The target is emfourin, a protealysin inhibitor from an unclassified Streptomyces.

Target sequence: MDITVIRTGGQGGRPRRATLTTSDPEMADLARRAVAEGHGTPPVGGPEGFSYEITVDDAAVYCADPRLTTAQAHLITEVFQQAG

Starting nanobody, numbered sequentially along the chain: QVQLVESGGGPVEAGGSLRLSCAASGRISDNYVFAWFRQAPGKEREFLSVLLWKYGNMSIADSVKGRFTMSRDPAKITVYLQMNGLKPEDTAVYYCAAADPSSNVRLDNAGDYKDWGQGTQVTVSS

All structures and binding outcomes here are computed predictions, and none comes from an experiment.

The first mutant combines N to T at position 57, in CDR2, with P to M at position 101, in CDR3, and is predicted to weaken binding. The binder's N57 hydrogen-bonds to target T77, while its P101 grazes target R33. The mutant cannot be placed reliably, and either mutation could be responsible. The starting design remains the current lead.

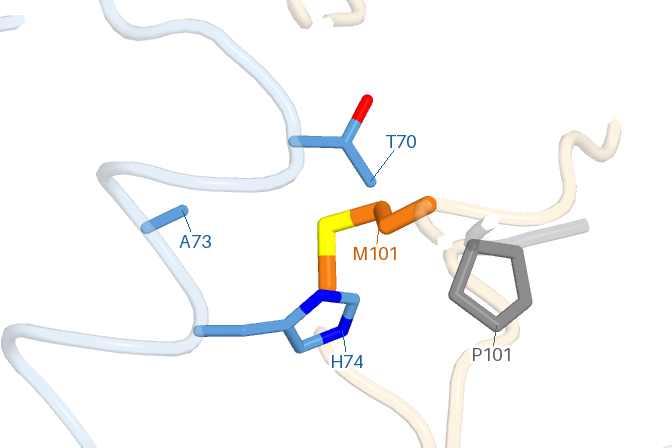
P to M at position 101, overlaid on the earlier pose near target T70, A73 and H74, with the old side chain gray, the new one orange and target residues blue. Each close-up shows one of several predicted models, with close polar atoms joined by dashes; the description keeps to bonds found in a majority of the models.

For predicted binding, S to G at position 103, in CDR3, is beneficial. Both residues hydrogen-bond to target T70 through the backbone, so contacts do not explain the gain. Glycine may let the loop settle more comfortably. This mutant becomes the current lead.

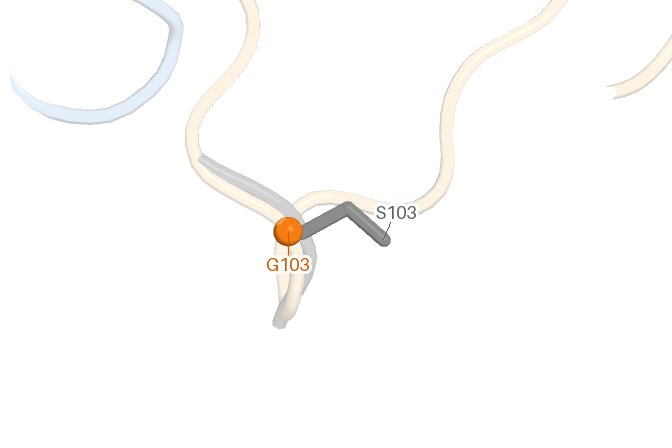
S to G at position 103, with no target residue close enough to draw.

Now consider P to M at position 101 alone. The prediction: much reduced binding. In the current lead, proline rests against target H74 and makes a backbone hydrogen bond to target R33. Methionine gives no dependable pose, perhaps because the loop needs proline's rigid ring. P101 stays.

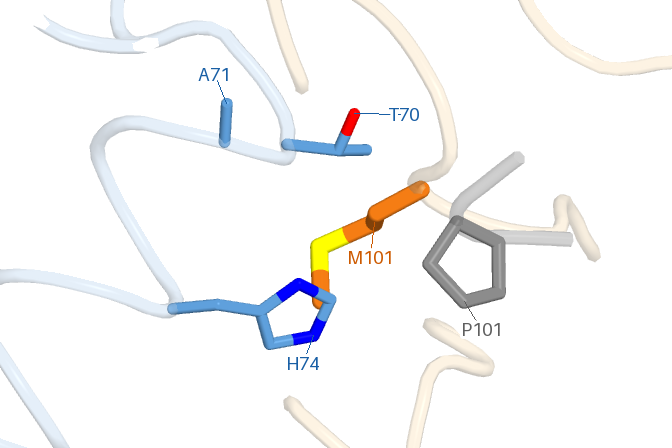
P to M at position 101, overlaid on the earlier pose near target T70, A71 and H74.

Pairing V to Q at position 33, in CDR1, with G to Y at position 103 presumably makes the binder far inferior to the current lead. The valine brushes target T70 and H74, and the glycine backbone bonds to T70. The mutant's placement is uncertain. Both substitutions add bulk, but we cannot separate their effects, and neither is kept.

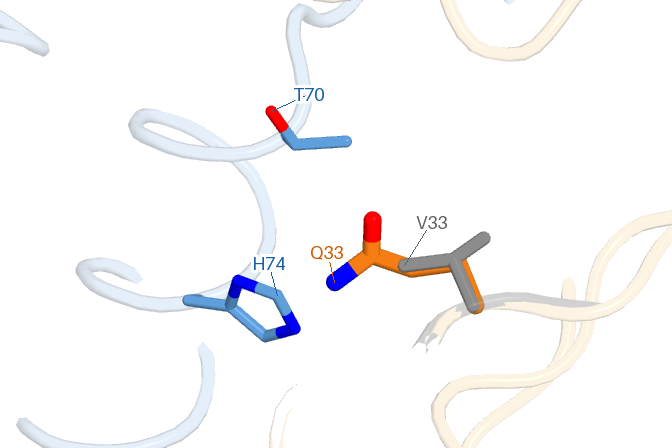
V to Q at position 33, overlaid on the earlier pose near target T70 and H74.

If we introduce V to Y at position 105, in CDR3, we expect much looser binding. Valine's backbone hydrogen-bonds to target T70, including a pairing of the two main chains. Tyrosine yields no trustworthy complex and is rejected. Compact, branched valine may help hold the backbone in position.

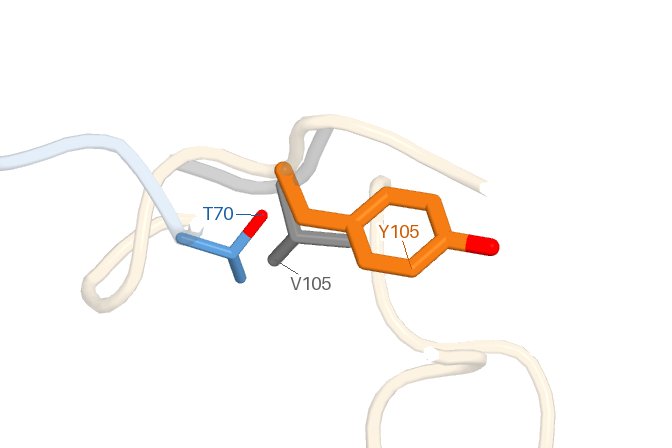
V to Y at position 105, beside target T70.

N to T at position 104, in CDR3, is predicted to leave binding about unchanged. Asparagine hydrogen-bonds to target E37 and T70. Threonine keeps the E37 bond and nestles against that residue, but loses the T70 bond, as well as one from the binder's V105 backbone to T70. These changes may offset each other, and N104 stays.

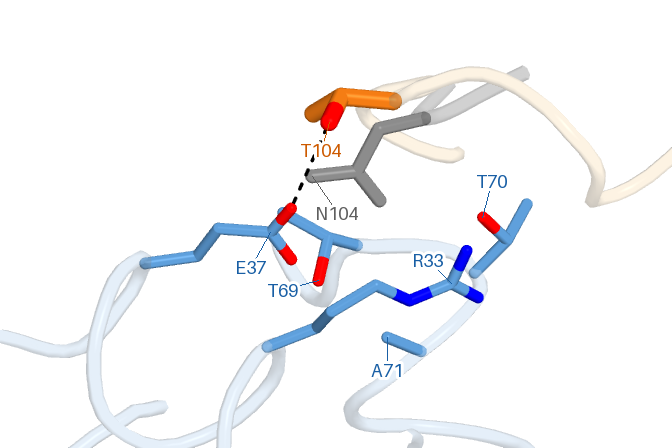
N to T at position 104, with target R33, E37, T69, T70 and A71.

L to W at position 107, in CDR3, is highly detrimental to modelled binding. Leucine lies against target L68, T69 and T70, and pairs its backbone with that of L68. Tryptophan leaves the pose unresolved, probably because its double ring is too large for the site. It is discarded.

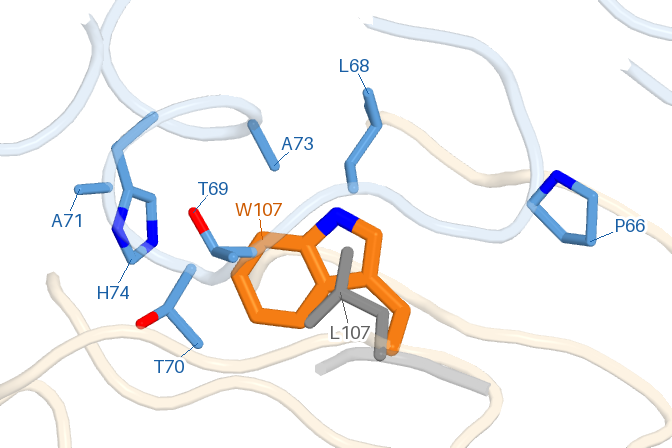
L to W at position 107, overlaid on the earlier pose near target L68, T69 and T70.

Next comes Y to F at position 55, in CDR2. The prediction: sharply reduced binding. Tyrosine covers T77, E78 and Q81 on a target helix and hydrogen-bonds to E78. With phenylalanine, no convincing arrangement emerges. Only the hydroxyl has been removed, which suggests that its bond to E78 matters. Y55 stays.

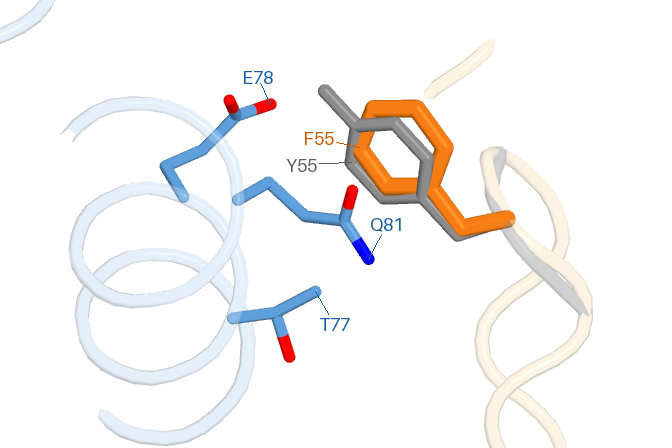
Y to F at position 55, overlaid on the earlier pose near target T77, E78 and Q81.

V to N at position 105 presumably leaves the binder far behind the current lead. Valine's backbone bonds to target T70 give way to an uncertain pose, and the mutation is dropped. Asparagine is close to valine in size, so bulk alone is unlikely to explain both results here. Branching or hydrophobicity may count too.

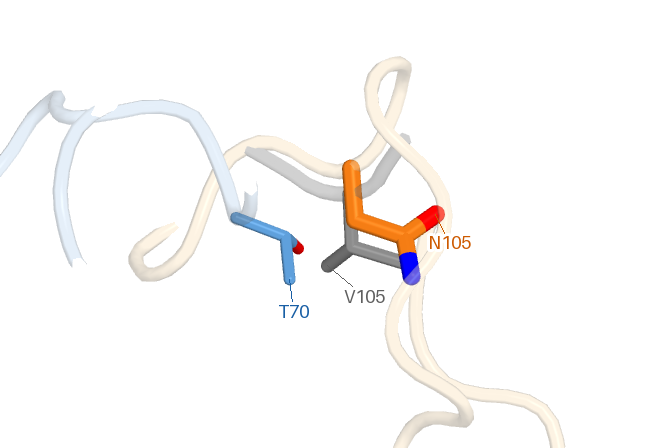
V to N at position 105, beside target T70.

With D to S at position 108, in CDR3, we expect steady binding. Aspartate touches target P66 and R67 and forms a salt bridge with R67. Serine gives up R67 but stays against P66 and hydrogen-bonds to its backbone. The salt bridge therefore seems replaceable, though the current lead is unchanged.

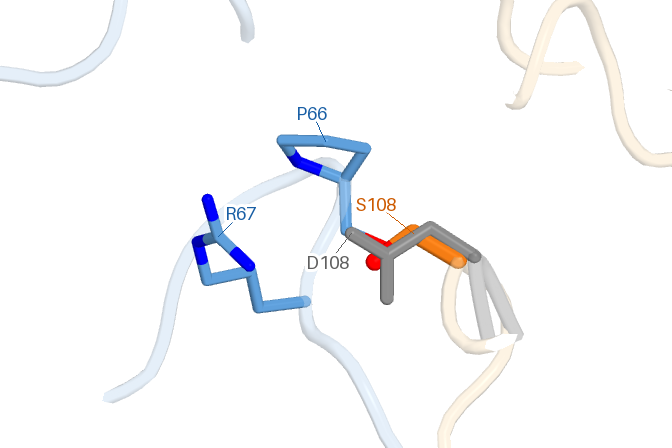
D to S at position 108, beside target P66 and R67.

Together, N to Q at position 57 and D to F at position 108 are predicted to weaken binding greatly. The original residues supply a hydrogen bond to target T77 and a salt bridge to target R67. The mutant has no reliable placement and is set aside. Either the longer amide or the bulky ring might fit poorly.

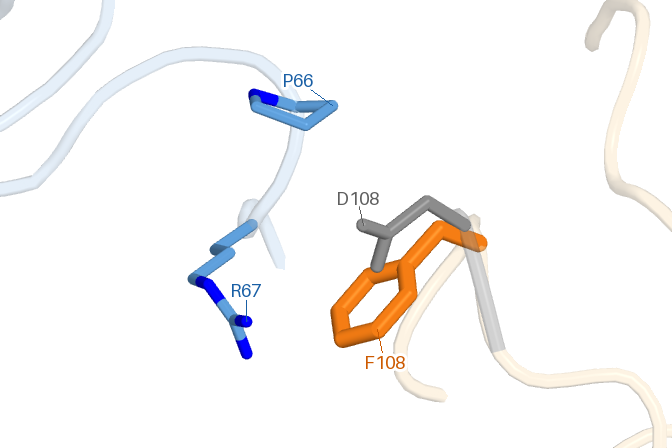
D to F at position 108, beside target P66 and R67.

As far as modelled binding goes, Y to W at position 55 is detrimental. Like tyrosine, tryptophan contacts target T77, E78 and Q81 and hydrogen-bonds to E78. Elsewhere, the binder's framework residue D62 loses touch with target E48. The larger ring may shift the binder, though the contacts give no clear cause. Tyrosine is retained.

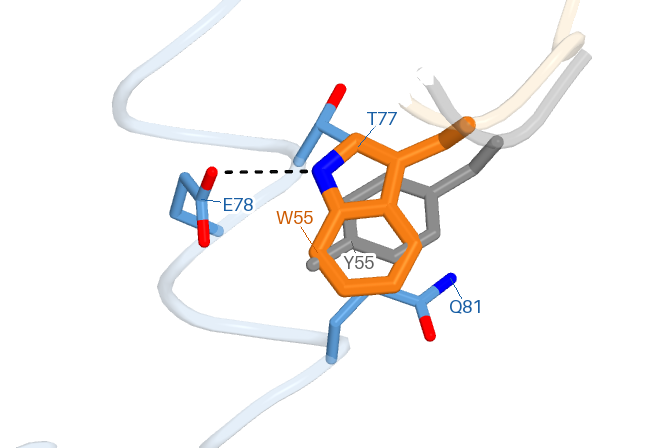
Y to W at position 55, with target T77, E78 and Q81.

We turn to L to T at position 107. The prediction: greatly reduced binding. Threonine, shorter and more polar than leucine, probably cannot cover target L68, T69 and T70 as leucine does. The complex cannot be modelled with confidence, so leucine stays.

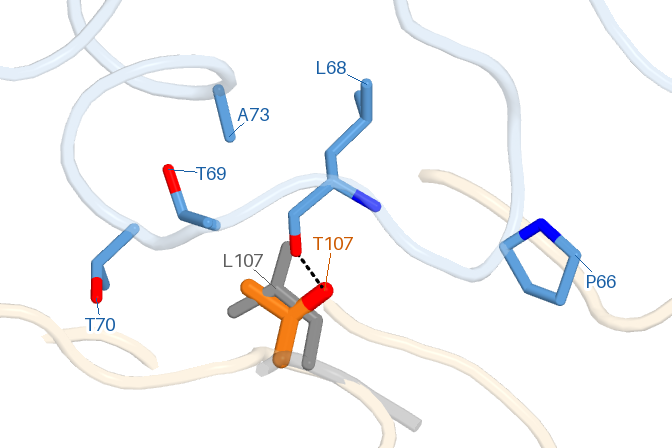
L to T at position 107, with target P66, L68, T69, T70 and A73.

Combining N to L at position 31, in CDR1, with L to I at position 107 presumably makes the binder superior to the current lead. L31 keeps the backbone hydrogen bond to target H74 and now also leans against it, as does the binder's V33. I107 preserves leucine's contacts with target L68 to T70.

Meanwhile, the binder's N104 trades its bonds to target E37 and T70 for one to the target's R33 backbone, and its D108 leaves target P66. Better burial of H74 is a plausible explanation, but neither mutation can be credited alone. Both pass into the new lead.

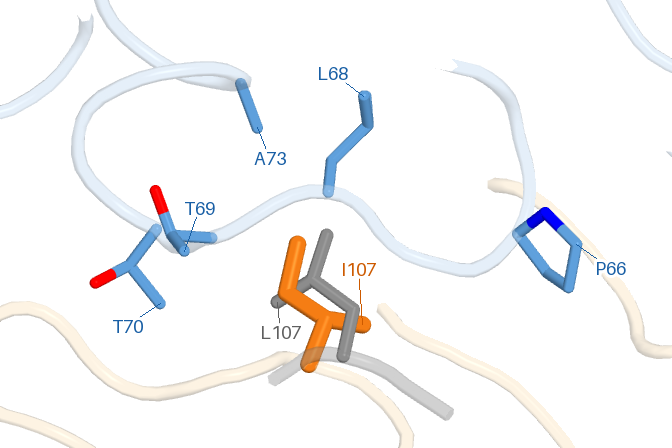
L to I at position 107, with target P66, L68, T69, T70 and A73.

If we introduce Y to D at position 55 and S to L at position 102, in CDR3, we expect far looser binding. The serine only skims target R33, whereas the tyrosine has broad contact around target E78. No credible pose results, and both mutations are dropped. Aspartate could repel E78, although leucine may also contribute.

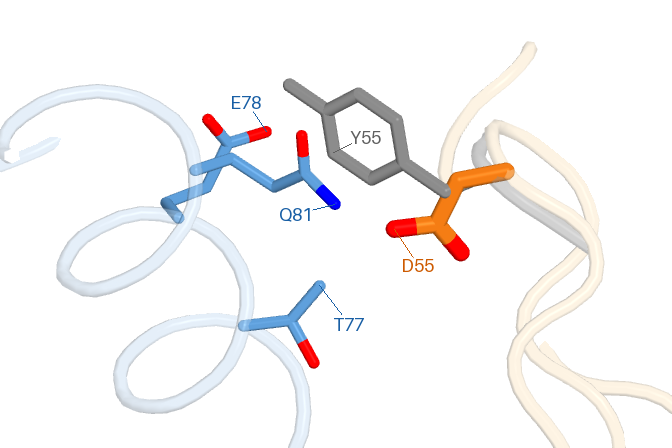
Y to D at position 55, overlaid on the earlier pose near target T77, E78 and Q81.

Y to F at position 55 together with N to Y at position 57 is predicted to weaken binding severely. F55 abandons target T77, E78 and Q81 for H74. Y57 loses the T77 bond, instead hydrogen-bonding to target D65 and touching L68 and A73. The binder's P101 reaches target T70, but its L31 and V33 lose H74. The new contacts apparently cannot replace the original grip on the helix, and the current lead stands.

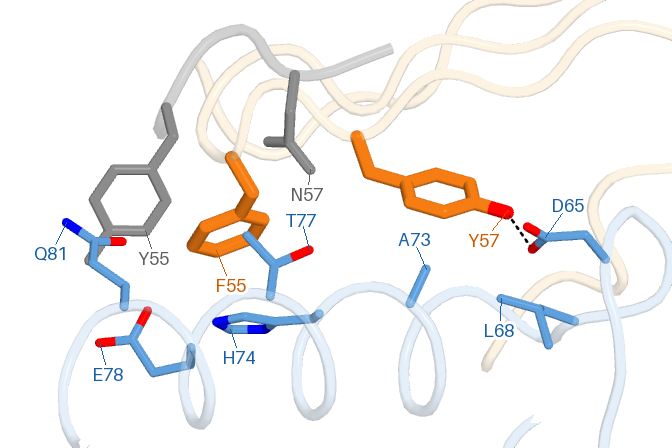
Y to F at position 55 and N to Y at position 57, with target D65, L68, A73, H74, T77, E78 and Q81.

For predicted binding, Y to H at position 55 is strongly detrimental. Histidine still hydrogen-bonds to target E78, but of tyrosine's close packing it keeps only that with Q81. The binder's N57 also loses its bond to target T77. A hydrogen bond seems insufficient without tyrosine's size and reach, so Y55 remains.

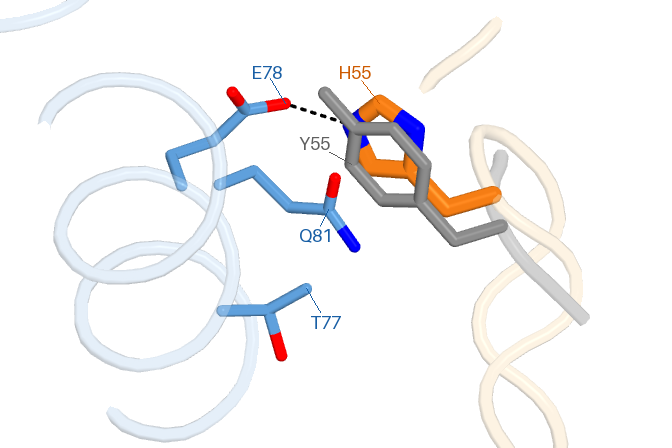
Y to H at position 55, with target T77, E78 and Q81.

Consider D to I at position 108. The prediction: enhanced binding. In the current lead, aspartate touches target R67 and forms a salt bridge with it. Isoleucine gives up that bridge but fits against both P66 and R67. Covering the proline ring and arginine's carbon chain may be worth more than the charge pair. This mutant becomes the current lead.

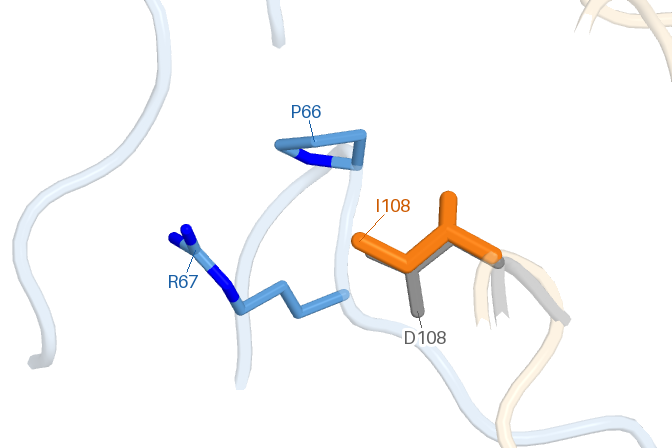
D to I at position 108, beside target P66 and R67.

S to D at position 102 with G to L at position 103 presumably puts the binder on par with the current lead. Aspartate, like serine, scarcely reaches target R33, while the backbone hydrogen bond from position 103 switches from target R33 to T70. Neither new side chain gains a substantial contact, and the pair is not adopted.

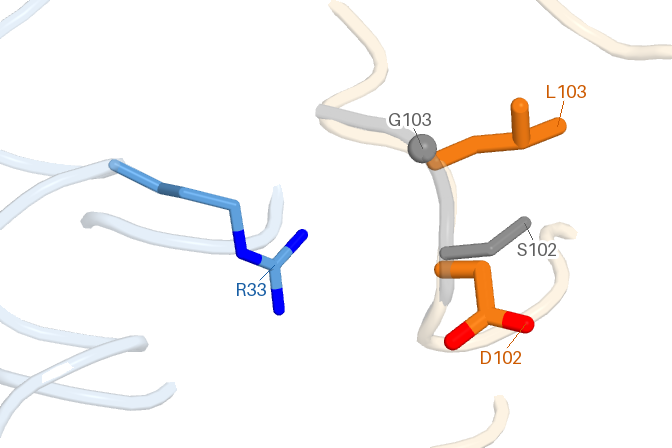
G to L at position 103 and S to D at position 102, near target R33.

The best design overall carries four mutations: N to L at position 31, S to G at position 103, L to I at position 107 and D to I at position 108. It is predicted to bind far better than the starting nanobody, with a confidently modelled interface.

Final sequence: QVQLVESGGGPVEAGGSLRLSCAASGRISDLYVFAWFRQAPGKEREFLSVLLWKYGNMSIADSVKGRFTMSRDPAKITVYLQMNGLKPEDTAVYYCAAADPSGNVRIINAGDYKDWGQGTQVTVSS

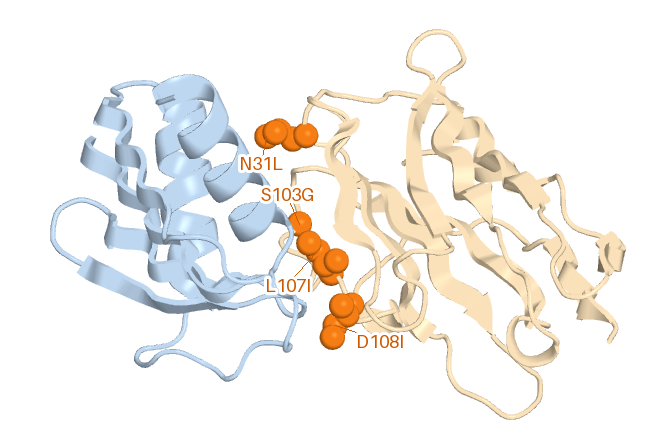
The whole final complex, with the target pale blue, the binder pale orange and the side chains that differ from the start as orange spheres.

The predictions favor a binder that holds both the target's helix from T70 to Q81 and the loop just before it. On the helix, they favor tyrosine at binder position 55, supplying both ring contact and a hydrogen bond to target E78. The binder's K54 forms a salt bridge with that same glutamate, its N57 bonds to target T77, and its nonpolar L31, V33 and L52 surround target H74.

In CDR3, they favor proline at position 101 and valine at 105, with the backbones of 105 and 107 paired to target T70 and L68. Position 107 suits leucine or isoleucine, and 108 does best with isoleucine against target P66 and R67. Positions 102 to 104 appear more tolerant, with glycine preferred over serine at 103.

The predictions argue against phenylalanine, tryptophan or histidine at position 55, methionine at 101, tyrosine or asparagine at 105, and tryptophan or threonine at 107.